Scientist: The target is a contact-dependent growth inhibition system immunity protein from Nocardioides, with this sequence: MEAELLRQLMAAYFHEDFQDVYGGVWETIDAFVADDPAESVLLPDEIAAVLAEFPTEEATAGYVISLGCCYQPQPNDGGYRGWLAEIARRVSSAVGGARPV

The starting minibinder is: SALEKLKELAKRGEEVIEKRRKKEGDYAALIAEYKALEEELAREAKENPEEFVKAGREVLENVDLDEMFRARLETQVRIAKRAA

Backbone model:
């Protein structure tokens, strides 16, 4: 399976001006979800598949950069793998309706 | 036409992106213009999703786009496709 939603997130949102356009990393995630809440529910599953297919930080970083990501997560913040996991967690929370299932 | 509108938006997008990279002009105005372009694309996609998808695919296949604008257009086409 292709990670098309992750590609859209990285290429169309985490572009070279994302900080000034959206305000920051997590504001960028909020914009992505707000633009298409219905499809955003699938993003955590795509992330899980990517983390399984690329089991090292280096492989994950290479893949995410190849998708067009201009943001560089810092190792102290968990790197690319930690960042992806946090995206999945936040998106699951947000599309779960702040978890009022 | 939807196609001619998208070609105009693509040209404006490329110009804004180029100026941003070269640091030409008023930075805040360029960011605002890019946000306005994103909003206009989203509006076109919602108003006539089927025409937007057709025109968007034509531009993506036939116009040489900066990757930043290309990615945004691809996103809007995907959203419009589900609305069609």
């Amino acid at each position: 399976m292709e990670a098309e939603l992750l590609r859209q997130l990285m290429a169309a949102y985490f572009h070279e001006d994302f900080q000034d356009v959206y305000g920051g990393v997590w504001e960028t995630i909020d914009a992505f979800v707000a633009d298409d809440p219905a499809e955003s529910v699938l993003l955590p599953d795509e992330i899980a598949a990517v983390l399984a297919e690329f089991p090292t930080e280096e492989a994950t970083a290479g893949y995410v950069i190849s998708l067009g990501c201009c943001y560089q997560p810092q190792p102290n913040d968990g790197g690319y793998r930690g960042w992806l996991a946090e995206i999945a967690r936040r998106v699951s929370s947000a599309v779960g309706g702040a978890r009022p299932v | 036409s939807a196609l001619e509108k998208l070609k105009e938006l693509a040209k404006r997008g490329e110009e804004v992106i180029e100026k941003r990279r070269k640091k030409e002009g008023d930075y805040a105005a360029l960011i605002a213009e890019y946000k306005a372009l994103e909003e206009e694309l989203a509006r076109e996609a919602k108003e006539n999703p089927e025409e937007f998808v057709k025109a968007g695919r034509e531009v993506l296949e036939n116009v040489d786009l900066d990757e930043m604008f290309r990615a945004r257009l691809e996103t809007q086409v995907r959203i419009a496709k589900r609305a069609a």

Colleague: Every structure and outcome here comes from a predictive model, with no binding measured.

Scientist: Could you check whether Glu38Lys in binder helix 2, with Arg72Gln and Arg82Asn in helix 4, gives the target a stronger partner?

Colleague: No, a far weaker one is predicted. Originally, Glu38 and Arg72 hydrogen-bond to target Tyr22, while Arg72 and Arg82 form salt bridges with target Asp35, Asp36 and Glu39. The mutant has no reliable placement, and no replacement can be blamed individually.

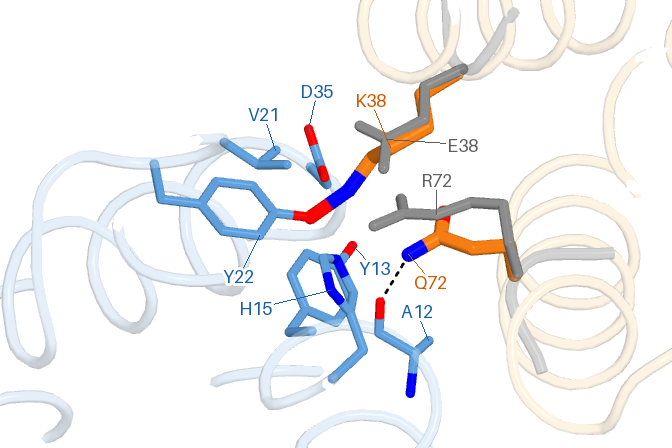
Arg72Gln and Glu38Lys near target Tyr13, Tyr22 and Asp35, with old side chains gray, new ones orange and target residues blue. Dashes in these pictures mark polar contacts in a single prediction; only those that persist from model to model count as bonds in the text.

Scientist: Do Arg20Glu and Arg21Gln in helix 1, plus Arg82Tyr, damage binding?

Colleague: They do; predicted binding suffers badly, and the placement is again uncertain. Arg20 and Arg21 normally pair with Asp17 and Glu16 in a target loop. Removing so much positive charge probably suits this acidic surface poorly.

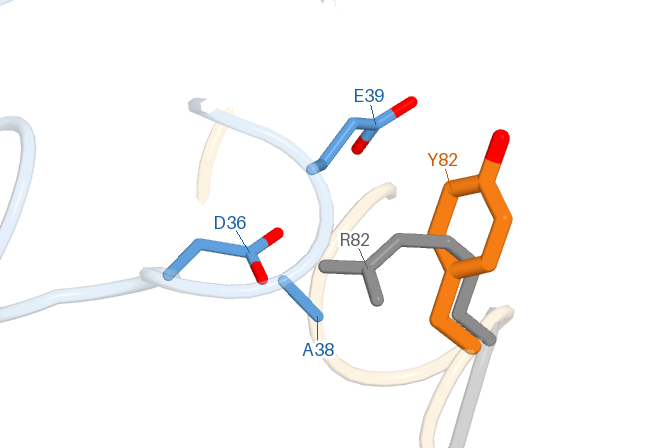
Arg82Tyr, laid onto the earlier pose, near target Asp36, Ala38 and Glu39.

Scientist: Could Met68Arg, in helix 4, cost the binder some grip?

Colleague: No, the modelled grip tightens greatly. Methionine only rests against target His15. Arginine keeps that contact, hydrogen-bonds to it, and forms salt bridges with target Glu16 and Asp17. A long, positive side chain seems well matched to this loop. This mutant becomes the baseline.

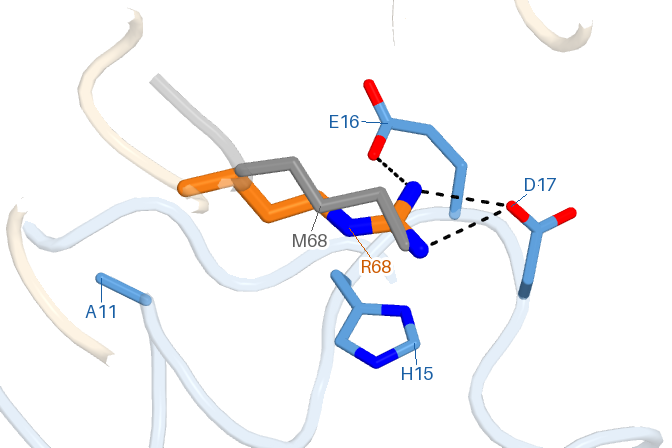
Met68Arg beside target His15, Glu16 and Asp17.

Scientist: Should Thr75Ile and Ile79Val, both in helix 4, be avoided?

Colleague: No, they boost predicted binding, and both enter the baseline. Thr75 hydrogen-bonds to target Gln8, whereas isoleucine nestles against Gln8 and Tyr13, plausibly burying more nonpolar surface. The smaller Val79 leaves target Asp35 but still meets Asp36. Binder Ala71 and Glu74 also pick up contacts with Gln8. The credit belongs to the pair.

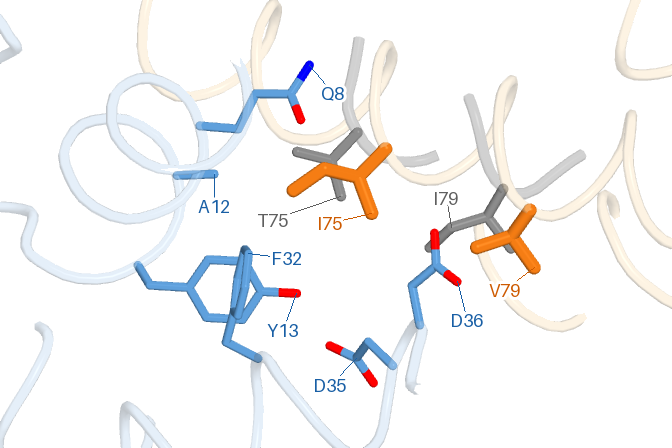
Thr75Ile and Ile79Val near target Gln8, Tyr13 and Asp36.

Scientist: Does Arg72Phe make a stronger partner than the baseline?

Colleague: No, an equivalent one in the prediction, so the baseline stays. Arginine hydrogen-bonds to the target's Ala12 backbone, Tyr13 and Tyr22, and pairs with Asp35. Phenylalanine simply lies against Ala12 and Tyr13. That polar network appears dispensable, perhaps because it barely repays the cost of shedding water.

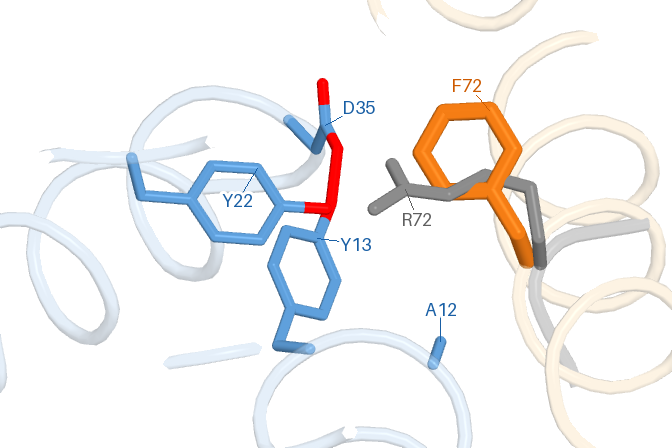
Arg72Phe among target Ala12, Tyr13, Tyr22 and Asp35.

Scientist: Is binding damaged by Glu74Leu, Ile75Leu and Arg82Leu, along helix 4?

Colleague: It is, severely, according to the model. Leu74 cannot keep glutamate's salt bridge to target Arg7 or its hydrogen bond to Gln8. Leu75 holds on to target Tyr13 but trades Gln8 for Phe32, and Leu82 gives up the bridges to Asp36 and Glu39. Nonpolar side chains seem poor substitutes for these charge pairs, though the effects are entangled.

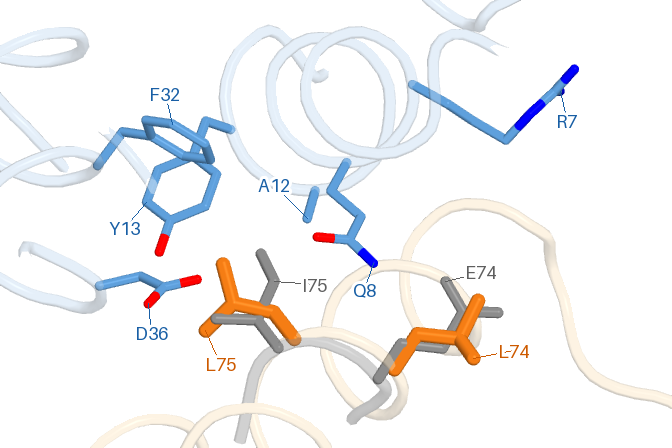
Ile75Leu and Glu74Leu near target Arg7, Gln8, Tyr13 and Phe32.

Scientist: Could Ile31Val in helix 2, together with Ile75Lys, loosen the grip?

Colleague: Yes, the predicted grip loosens sharply. Val31 still meets target Asp20 and Val21 but falls short of Asp17. Lys75, like leucine, sits against target Tyr13 and Phe32, and binder positions 71, 74 and 75 all lose Gln8. Isoleucine's shape may seat this helix better, although Val31 could share the blame.

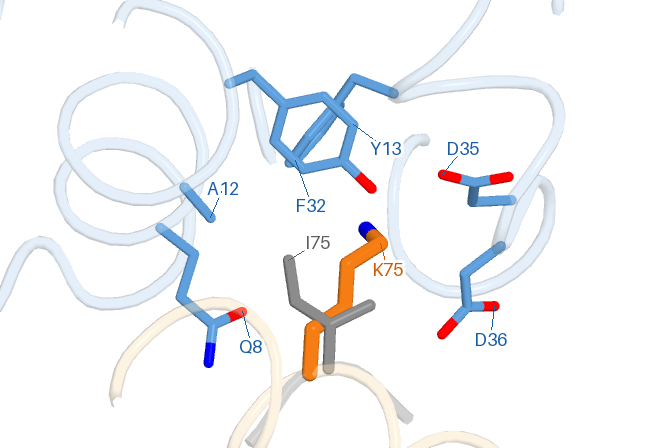
Ile75Lys near target Gln8, Tyr13 and Phe32.

Scientist: Should Arg78His, in helix 4, be avoided?

Colleague: Yes, computed binding drops. Arginine forms salt bridges with target Glu4 and Asp36, hydrogen-bonds to Gln8 and leans on Glu39. Histidine, shorter and mostly uncharged, reaches only Glu39. Since this replacement comes alone, it is good evidence for the arginine, probably for both its reach and its charge.

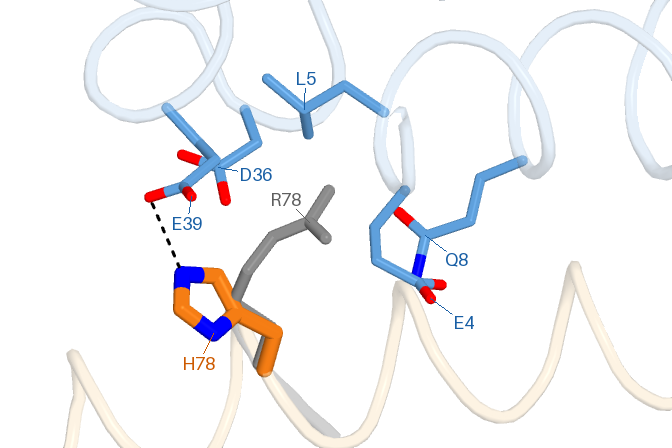
Arg78His among target Glu4, Gln8, Asp36 and Glu39.

Scientist: Would Lys81Arg, near the end of helix 4, give the target a stronger partner?

Colleague: No, the model rates it about equal, so lysine stays. Neither side chain engages the target consistently, so a swap that preserves charge has little to act on.

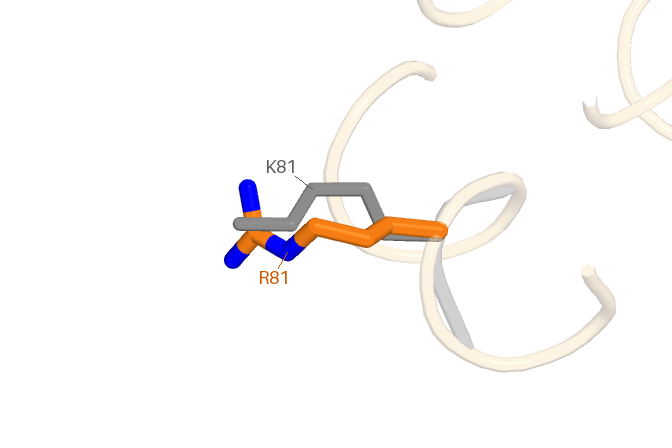
Lys81Arg, with no target residue close enough to draw.

Scientist: Can you assess whether Tyr27Lys in helix 2, plus Arg72Glu, damages binding?

Colleague: It doesn't; predicted binding is stable, and the baseline stands. Tyr27's hydrogen bond and packing with target Asp20 give way to a salt bridge. Glu72 abandons arginine's network and puts a negative charge near target Asp35. Either the effects offset each other or both are small.

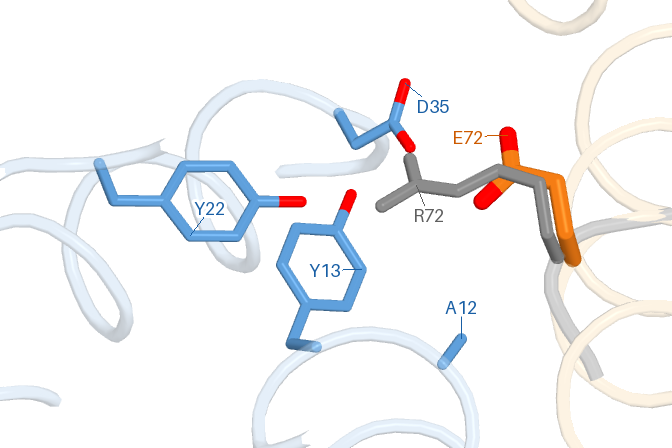
Arg72Glu near target Tyr13, Tyr22 and Asp35.

Scientist: Could Glu67Met, Arg72Lys and Arg78Met, all in helix 4, cost some grip?

Colleague: Yes, a great deal in the prediction. Met67 rests on target Ala11, which glutamate only grazes, and Lys72 retains bonds to target Tyr13 and Asp35. Met78 keeps just Glu39, losing target Glu4, Gln8 and Asp36. The histidine result makes position 78 the likeliest culprit.

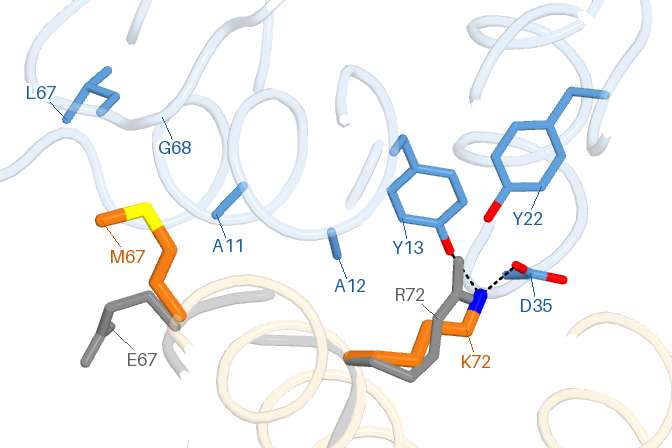
Arg72Lys and Glu67Met near target Ala11, Tyr13 and Asp35.

Scientist: Should the combination of Arg21Gln, Glu67Arg and Arg72Glu be avoided?

Colleague: Yes, modelled binding plunges, and the binder docks differently. Gln21 lets go of target Glu16. Arg67 now lies by target Tyr13, Phe32 and Asp36 and pairs with Glu39, while Glu72 pairs with target Arg7 but approaches the like-charged Glu4. These new contacts belong to another arrangement, so they cannot be added to the old ones.

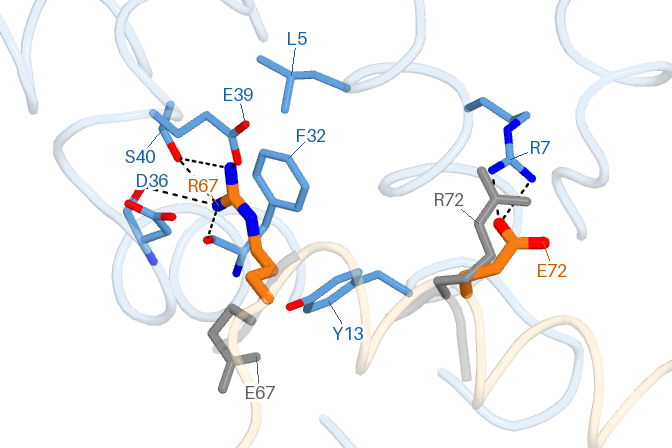
Glu67Arg and Arg72Glu near target Arg7, Tyr13 and Glu39, with the old binder laid onto the new pose.

Scientist: Do Arg20Met, Ala71Phe and Arg78Phe make a stronger partner?

Colleague: No, a much weaker one is expected. Met20 touches target Asp17 without the salt bridge, and Phe78 merely brushes Asp36. In helix 4, Ala71 fits against target Gln8, Ala11 and Ala12; phenylalanine exchanges Gln8 for Arg7. Its bulk may disturb that close fit, but the lost arginines could suffice as an explanation.

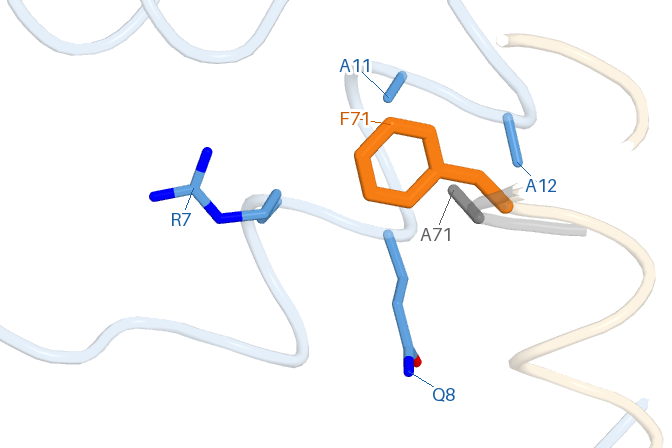
Ala71Phe against target Arg7, Gln8, Ala11 and Ala12.

Scientist: Do Glu67Lys and Arg68Asn harm binding?

Colleague: They do; computed binding suffers heavily. Lys67, like the glutamate, hardly reaches the target. Asn68 hydrogen-bonds to the backbone of target Ala11 and Ala12 but forfeits His15, Glu16 and Asp17. That fits the earlier suggestion that position 68 benefits from length and positive charge, though Lys67 may contribute.

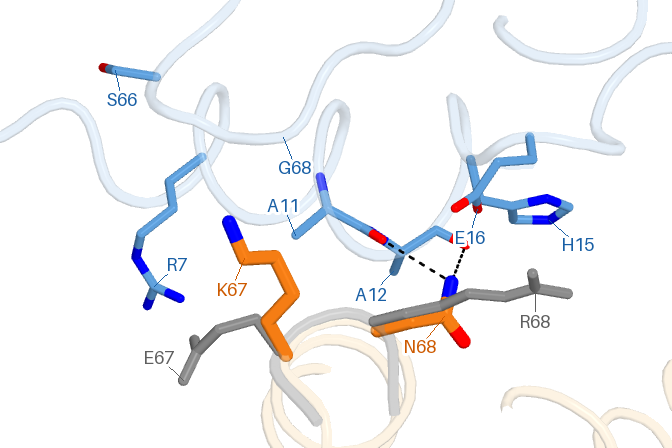
Arg68Asn and Glu67Lys near target Ala11, Ala12, His15 and Glu16.

Scientist: Could Lys35Ile in helix 2, with Arg72Leu, weaken the grip?

Colleague: No, the predicted grip stays about as before, and neither is adopted. Ile35 rests on target Val21 just as lysine does. Leu72 only skims target Ala12, while binder Glu38 and Ile75 gain packing against target Tyr22 and Phe32. Again, arginine's bonds at 72 look replaceable.

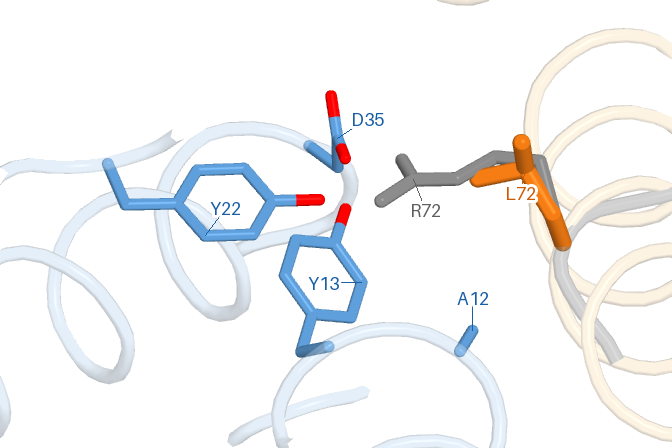
Arg72Leu near target Ala12, Tyr13, Tyr22 and Asp35.

Scientist: Should Arg21Gln, Tyr27Lys and the loop replacement Val63Glu be avoided?

Colleague: No, they boost predicted binding and are carried forward. Gln21 trades its salt bridge with target Glu16 for a backbone hydrogen bond, and binder Lys23 takes over the charge pairing. Lys27 pairs with target Asp20. Position 63 has no lasting target contact either way. Some packing on target Asp17 and Val21 disappears, so the contacts don't fully explain the gain.

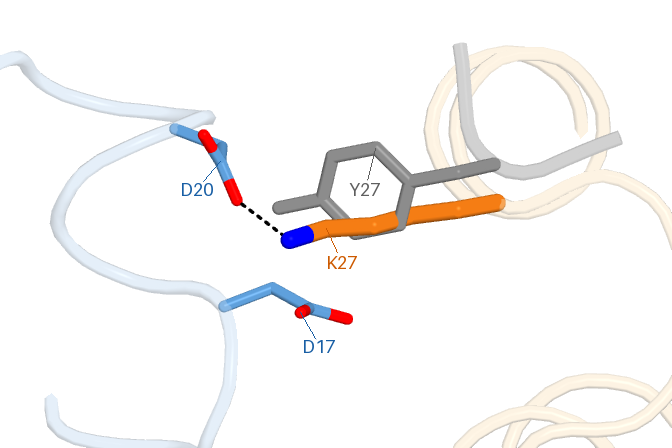
Tyr27Lys beside target Asp17 and Asp20.

Scientist: Which design comes out best overall?

Colleague: That last mutant, which has a confidently modelled interface and is predicted to bind far better than the start. It carries Arg21Gln, Tyr27Lys, Val63Glu, Met68Arg, Thr75Ile and Ile79Val.

Its sequence is: SALEKLKELAKRGEEVIEKRQKKEGDKAALIAEYKALEEELAREAKENPEEFVKAGREVLENEDLDERFRARLEIQVRVAKRAA

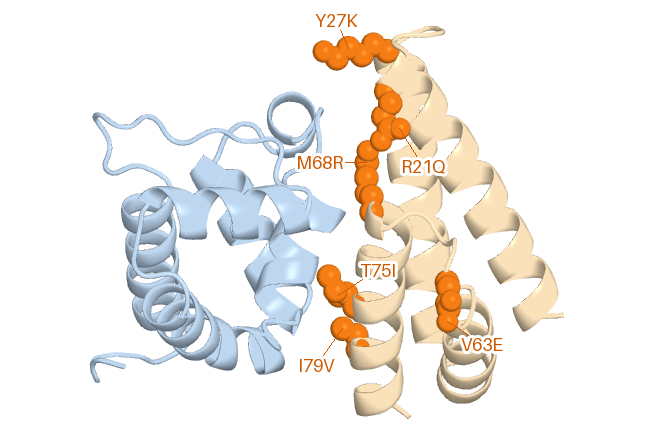
The final complex, with the target pale blue, the binder pale orange and side chains differing from the start as orange spheres.

Scientist: So what does this target want from a binder?

Colleague: The predictions favor long, positive side chains along its acidic surface, with helix 4 carrying much of the interface. The clearest cases are Arg68 by the target's His15 loop, although its salt bridges there don't appear in every model, and Arg78 between target Glu4 and Asp36. In between, the favored arrangement has a small Ala71 against target Gln8 and Ala12, an acidic Glu74 facing Arg7, and a nonpolar Ile75 on Gln8 and Tyr13, accompanied by Val79.

Binder Arg20, Lys23, Lys27 and Arg82 supply further charge pairs with target Asp17, Glu16, Asp20 and the Asp36–Glu39 patch, though none is tested alone. Position 72 tolerates varied chemistry despite its many contacts, and 81 accepts either lysine or arginine. The predictions argue against short or neutral side chains at 68 and 78, stripping several arginines at once, and combinations that pull helix 4 away from target Gln8.